The starting design is a 65-residue helical minibinder directed at a protein-tyrosine-phosphatase from Pseudomonadota.

Target sequence: MTYEPPFLGPLDFAPTLKVGSSSVLMTHIPGRNHIDQKGQLWRRNIDVDLTSFSEWGAVAVVCLVEQKELSAMGVPNYFEHLENSGFMLFHFPIKDMSAPAASFFSAWNSSSEKLISLISQDSKIVVHCAAGLGRTGMFCASLLKRQGHTAEDAIRKVRAVRPGAIETLAQENFVLNSSLC

Starting binder sequence: MTKEEKDFKEKLEVATNLFAQVVKVSLKQYKKDPKKFLSSPEGQQQIAAIIEMAEEIVQIIEDFQ

A model of the two together, with the target as the first chain:
Amino acid sequence: MTYEPPFLGPLDFAPTLKVGSSSVLMTHIPGRNHIDQKGQLWRRNIDVDLTSFSEWGAVAVVCLVEQKELSAMGVPNYFEHLENSGFMLFHFPIKDMSAPAASFFSAWNSSSEKLISLISQDSKIVVHCAAGLGRTGMFCASLLKRQGHTAEDAIRKVRAVRPGAIETLAQENFVLNSSLC
Amino acid sequence: MTKEEKDFKEKLEVATNLFAQVVKVSLKQYKKDPKKFLSSPEGQQQIAAIIEMAEEIVQIIEDFQ
């Protein structure tokens, strides 16, 4: 077990991914407070982490975890905290270790226009899942494809910024073979 | 429920959930080899973390009163 960054202490806001005119931070869930699948002890505080996002200048947070995951990650009241934070919140739930499915596309179809608008601006945006690797990397690579990058270039750019991003074959195949409208 | 009661319940839920997870992992390692666990730097760090978390839970309860 360890009590050092990223498990506790200050967030790291570099490097970021350039998506259109926006700067995107790929990171773990704010307030992550549990033992992860690798046995690592996370002891973060959600209010401290959200304050750090605000100080960095984030205007929006994209959450890719399913609501049922929140209690196990130690942030059972995640949405209430985000409601009170002043960020524009985009919730596009994706099952862990998986590619997007019906619940993702339903949320994307109803809310994505506002996010796409922010990407065309000099905006700072946080994108997270649990670890900020698999689902986060897949989503951000898909945003780059939407901006005109090839699938291969998008994967390369995301992994250069966030080592280990896009964790499963299903996630990589989604980026290679599917698109966000 | 008041804001103070809501904040207390959230703090207690979060703290006890993490405490239970750490205790579960530490007990598994302890039961596997108690002498090694108690004498190792890793085992001693886990015991210190358990004590710290227990103190935090007590403080949460006392602060609400």

The binder rests on the target through helices 1 and 3. On helix 1, K6 forms a salt bridge with target E80, E10 hydrogen-bonds to target N77 and H81, and E13 and V14 lie against target P76. Further along, L18, Q21, V22 and V25 cover strands that carry target H34, I35 and L41. From helix 3, Q46 meets target M1, while E52, M53 and E56 gather around target R43.

All structures and binding outcomes here are computed predictions, not measurements. Each mutant is made from, and compared with, the working design, meaning the best one so far.

## Mutant 1: V14->F

The V14->F mutant shows a large loss in predicted binding relative to the starting design. Valine fits against target N33 and P76, whereas the mutant has no reliable pose. A phenyl ring is probably too bulky for that space.

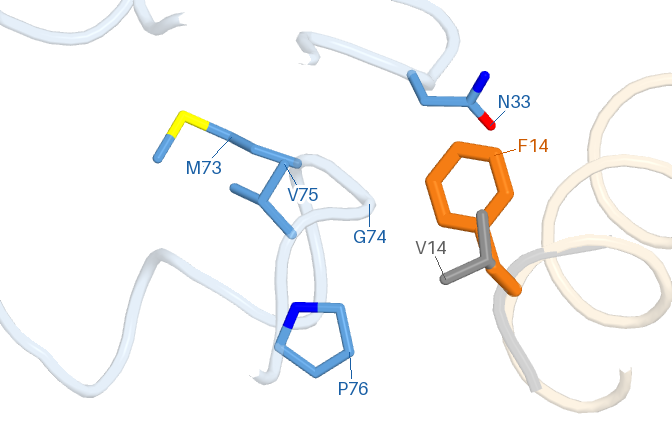
V14->F laid onto the earlier design's pose, with the old side chain gray, the new one orange and target residues, including N33, G74 and P76, blue. Each close-up shows one of several predicted models, with close polar atoms joined by dashes; only those that persist from model to model count as bonds in the text.

## Mutant 2: E56->W

E56->W leaves a much weaker predicted binder. The glutamate forms a salt bridge with target R43, which neutral tryptophan cannot do. The lost charge pair is a likely cause, though the mutant's placement is uncertain.

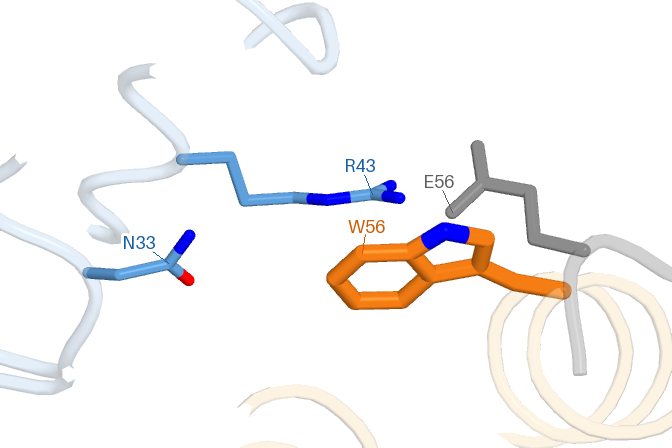
E56->W beside target N33 and R43.

## Mutant 3: E10->S

Computed affinity following E10->S turns out lower. Glutamate both hydrogen-bonds to and rests against target N77 and H81. Serine may be too short to reach them, but there is no dependable pose to confirm this.

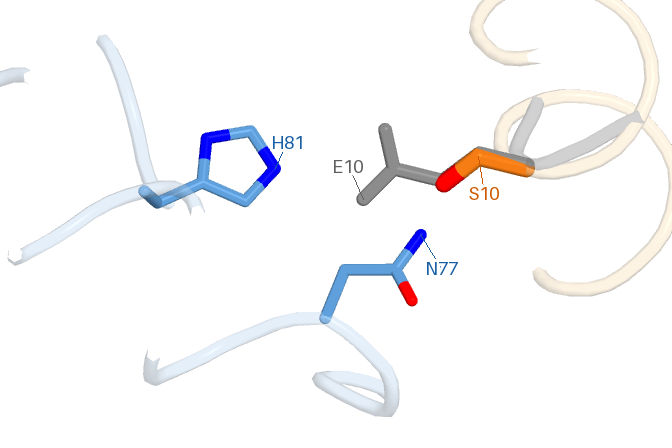
E10->S laid onto the earlier design's pose, near target N77 and H81.

## Mutant 4: E10->Y

For E10->Y, the predicted result is a large loss of binding, with no clear docking arrangement. Tyrosine has the reach that serine lacks, which suggests that target N77 and H81 favor the carboxylate itself over a hydroxyl.

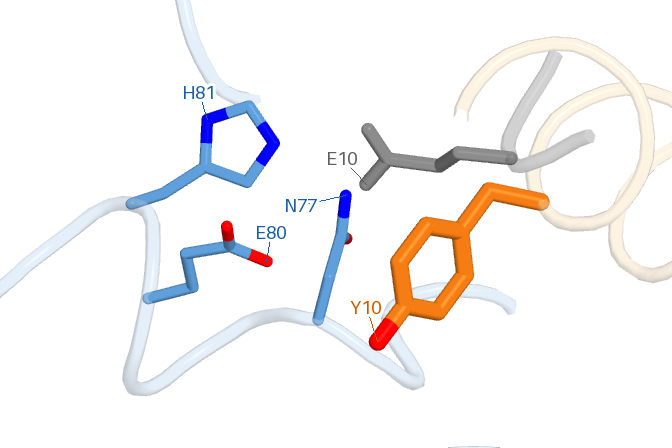
E10->Y with target N77, E80 and H81.

## Mutant 5: V25->Y

V25->Y makes a stronger predicted binder and becomes the working design. Valine reaches only target I35, while tyrosine also lies against target M1 and G39. The broad ring plausibly helps by covering more of the strand surface. Elsewhere, binder Q21 gains a hydrogen bond to the backbone of target A72, while binder V22 and M53 lose contact with target L41 and R43, respectively.

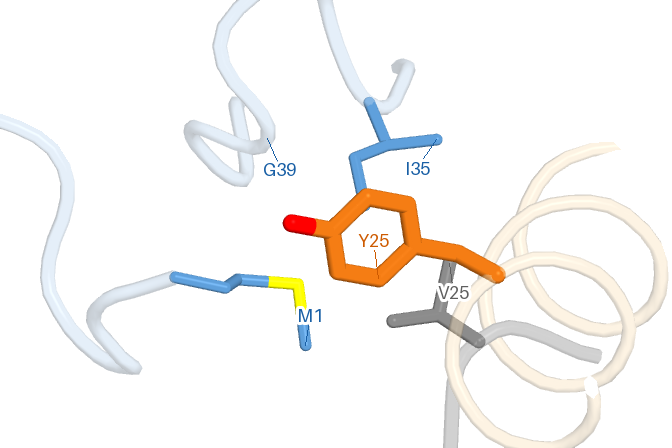
V25->Y with target M1, I35 and G39.

## Mutant 6: V14->E

Modelled affinity after V14->E is far lower. The complex is too uncertain to read contacts from, but replacing the valine beside target P76 may push a charge into a sheltered spot, where shedding water is costly.

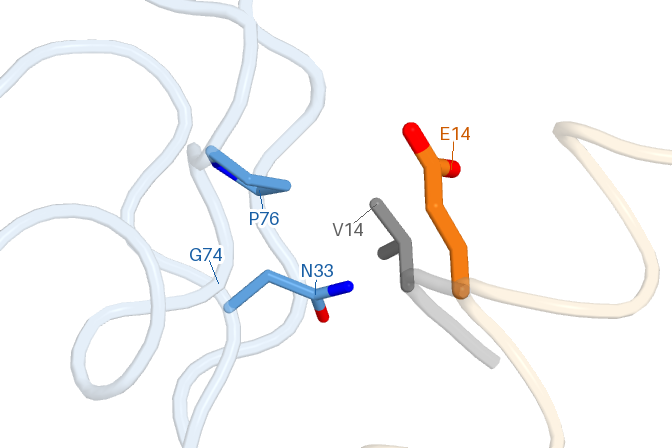
V14->E near target N33, G74 and P76.

## Mutant 7: Q21->F

With Q21->F, predicted binding falls far below that of the working design. Glutamine lies against target H34 and I35 and hydrogen-bonds to the backbone of target I35 and A72. A phenyl ring cannot make those bonds, which may explain why the mutant finds no convincing pose.

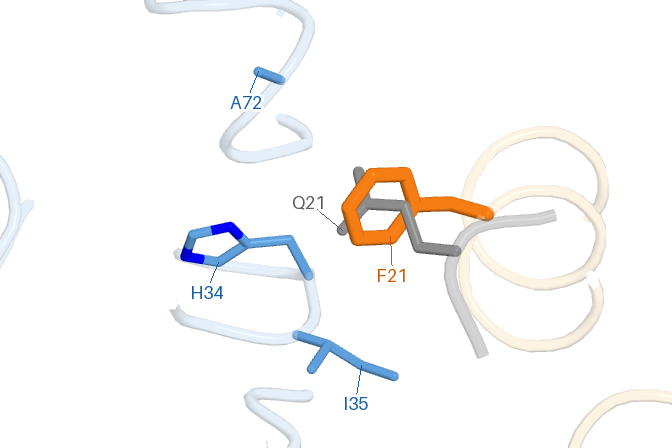
Q21->F with target H34, I35 and A72.

## Mutant 8: Q21->R

Q21->R is expected to leave the binder much weaker. Arginine touches target A72 but makes neither of glutamine's backbone hydrogen bonds, so polarity alone seems insufficient. Binder V14 also loses contact with target N33, and binder N17 loses its hydrogen bond to the backbone of target S71.

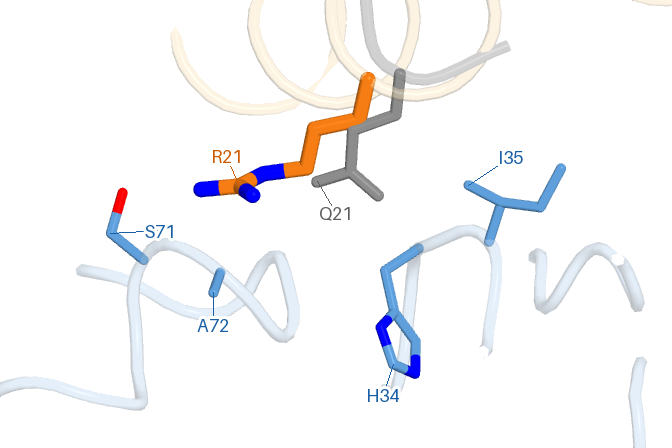
Q21->R among target H34, I35, S71 and A72.

## Mutant 9: Q21->K

Predicted affinity following Q21->K comes out far lower, and the mutant cannot be placed reliably. Lysine only donates hydrogen bonds, whereas glutamine's amide both donates and accepts them. Together, the substitutions here suggest that the backbone of target I35 and A72 suits a neutral amide.

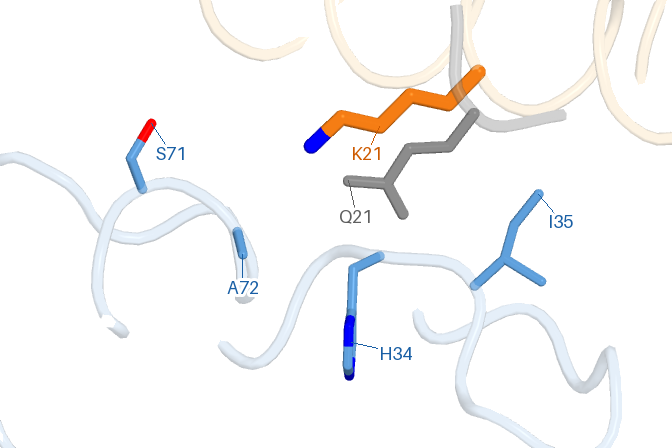
Q21->K among target H34, I35, S71 and A72.

## Mutant 10: E56->M

The computed result for E56->M is a large loss of binding. Methionine is similar to glutamate in length but uncharged, and the salt bridge with target R43 dwindles to a glancing contact. Binder V14 also parts from target N33. Since a slim side chain fails as tryptophan does, charge is the likelier issue than bulk.

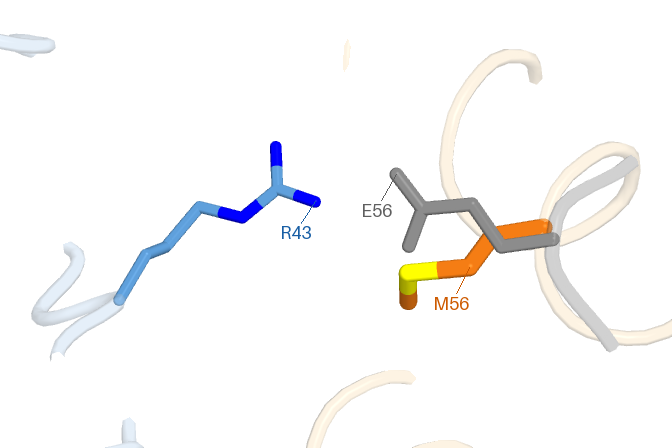
E56->M beside target R43.

## Mutant 11: Q46->L

Q46->L yields a stronger predicted binder and joins Y25 in the working design. Glutamine rests against target M1, while leucine only grazes target I35, and binder V14 loses contact with target N33. These contacts do not explain the gain. Leucine's tendency to favor helices may contribute.

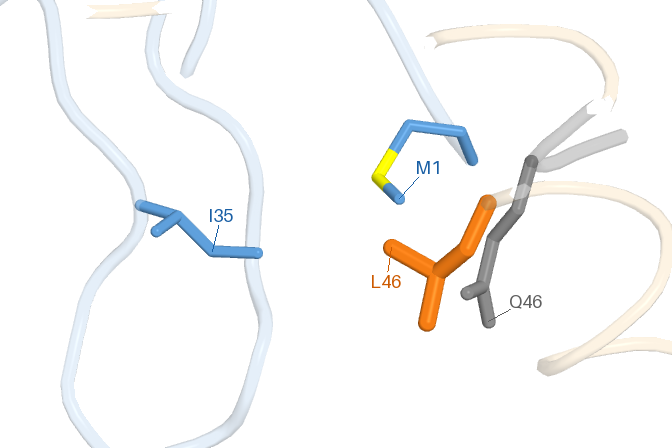
Q46->L with target M1 and I35.

## Mutant 12: M53->I

Modelled affinity following M53->I turns out higher, so I53 is carried forward with Y25 and L46. Methionine lies against target L41, whereas isoleucine merely brushes target R43. Again the contacts offer no clear reason, although a less flexible side chain may cost less to hold in place.

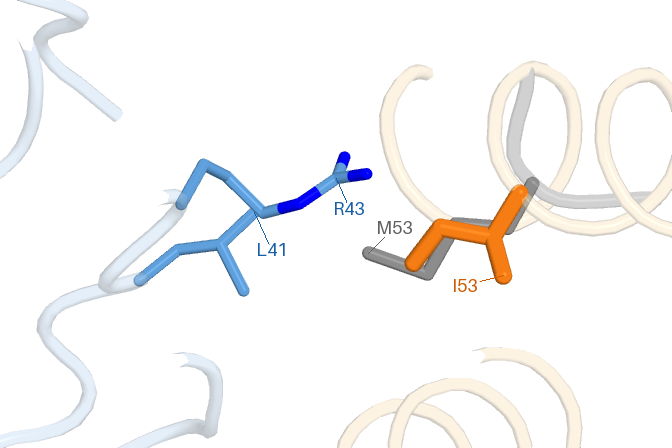
M53->I with target L41 and R43.

## Mutant 13: E56->Y

E56->Y brings a loss in predicted binding relative to the working design. The salt bridge from this position to target R43 disappears, and tyrosine finds no lasting partner. Binder E52 now pairs with that arginine and binder V14 regains target N33, which may cushion the loss.

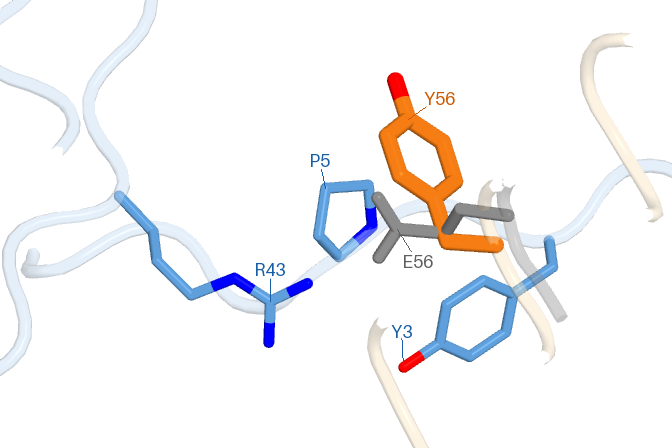
E56->Y near target Y3, P5 and R43.

## Mutant 14: Y25->D

Y25->D leaves a far weaker predicted binder. In the working design, tyrosine covers target I35 and G39, while aspartate reaches only I35. A short, charged group probably covers this surface poorly. Binder E10 gains contact with target H81 and binder E52 a salt bridge with target R43, but these do not make up the difference.

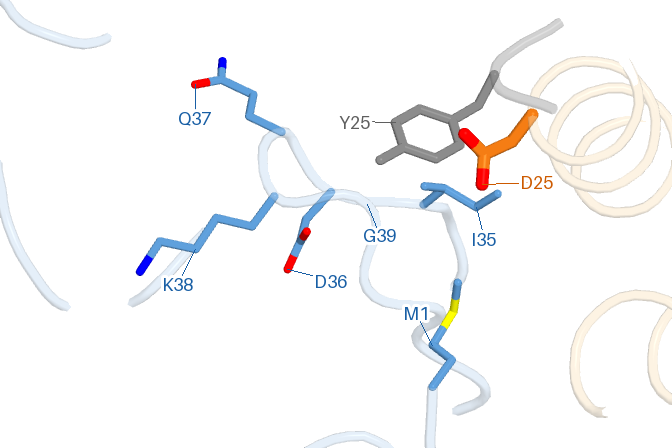
Y25->D with target M1 and the stretch from I35 to G39.

## Mutant 15: V14->N

Computed affinity after V14->N is much lower. Valine now sits against target G74 and P76, whereas asparagine only skims them and target N33. Binder E13 also slips off target P76. Asparagine is close to valine in size, so the site appears to need nonpolar character as well as compactness.

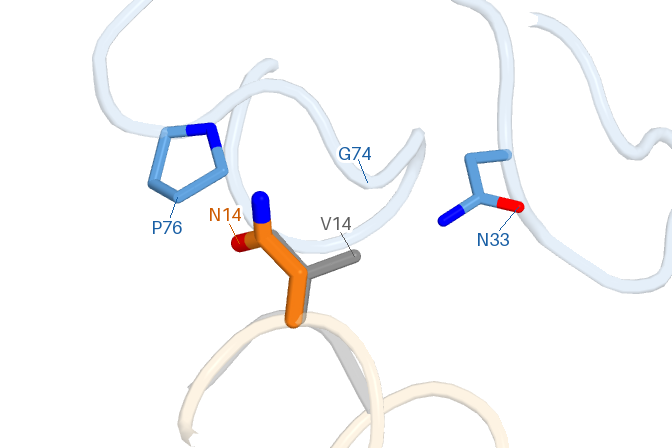
V14->N near target N33, G74 and P76.

## Mutant 16: Y30->F

For Y30->F, predicted binding is about level with the working design, which keeps Y30. Neither ring makes a sustained contact with the target, so removing the hydroxyl presumably changes little at the interface.

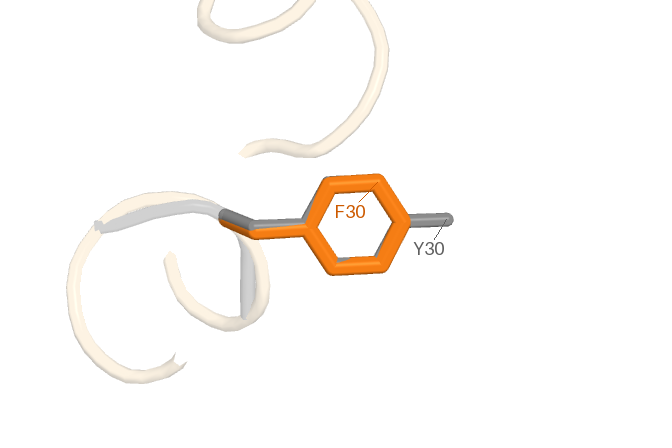
Y30->F, with no target residue close enough to be drawn.

## Mutant 17: V14->H

V14->H is predicted to make a much weaker binder. Histidine keeps the contact with target G74 and adds a hydrogen bond to the backbone of target N33, but gives up target P76. Binder K6 loses its salt bridge with target E80, and binder E10 loses its packing against target N77 and its hydrogen bond to target H81. One new bond seems to come at the price of the fit along helix 1.

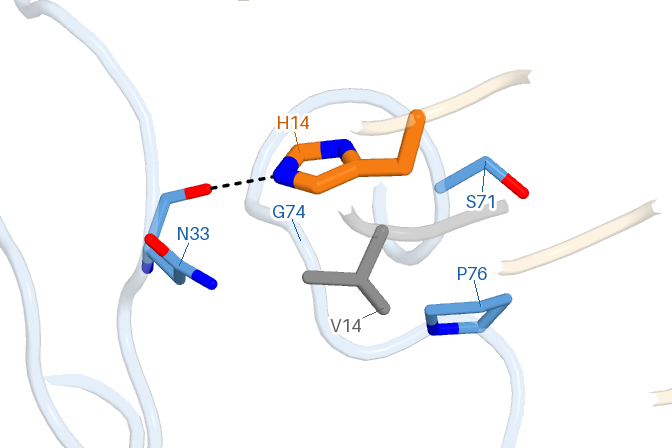
V14->H among target N33, S71, G74 and P76.

## Mutant 18: Y25->Q

Expected affinity following Y25->Q turns out far lower. Glutamine keeps tyrosine's contact with target I35 but not G39, and a salt bridge gained between binder E52 and target R43 does not compensate. Because glutamine is neutral, the missing ring is a likelier cause than charge for the losses at this position.

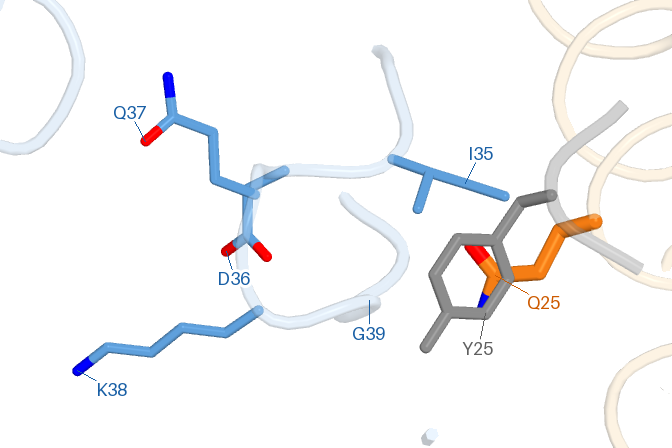
Y25->Q beside the target stretch from I35 to G39.

## The best design

The best design of the series carries V25->Y/Q46->L/M53->I. Its predicted binding is far better than that of the starting design, and its interface is modelled with confidence.

Final binder sequence: MTKEEKDFKEKLEVATNLFAQVVKYSLKQYKKDPKKFLSSPEGQQLIAAIIEIAEEIVQIIEDFQ

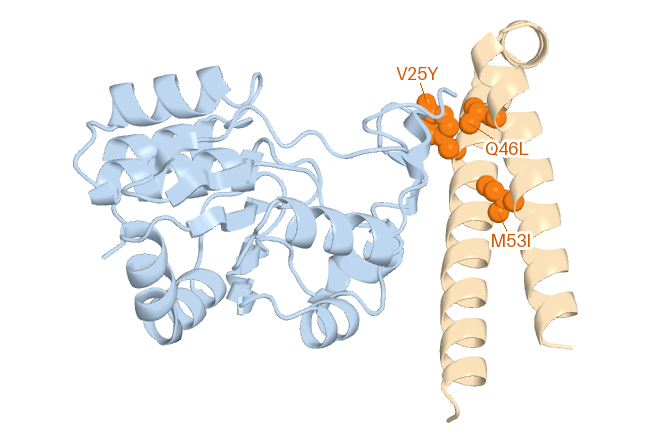
The whole final complex, with the target pale blue, the binder pale orange and the side chains that differ from the start as orange spheres.

## What this target wants from a binder

The predictions favor an interface carried mainly by binder helix 1. Position 10 prefers glutamate for hydrogen bonds to target N77 and H81. Position 14 prefers a small nonpolar side chain, valine, against the target loop at G74 and P76. Position 21 prefers glutamine, whose amide links the backbone of target I35 and A72, and position 25 prefers a tyrosine ring spanning target I35 and G39. Binder K6, E13, N17, L18 and V22 add contacts, though no substitution tests their importance.

On helix 3, the predictions favor a negative charge at position 56, opposite target R43. They also favor leucine at 46, which lies against target M1 in the final complex, and isoleucine at 53, although the reasons for these two are less clear.

The changes to avoid, by the same predictions, are bulky or polar residues at binder position 14, aromatic or positively charged ones at 21, smaller polar ones at 25, and removal of the carboxylate at 10 or 56.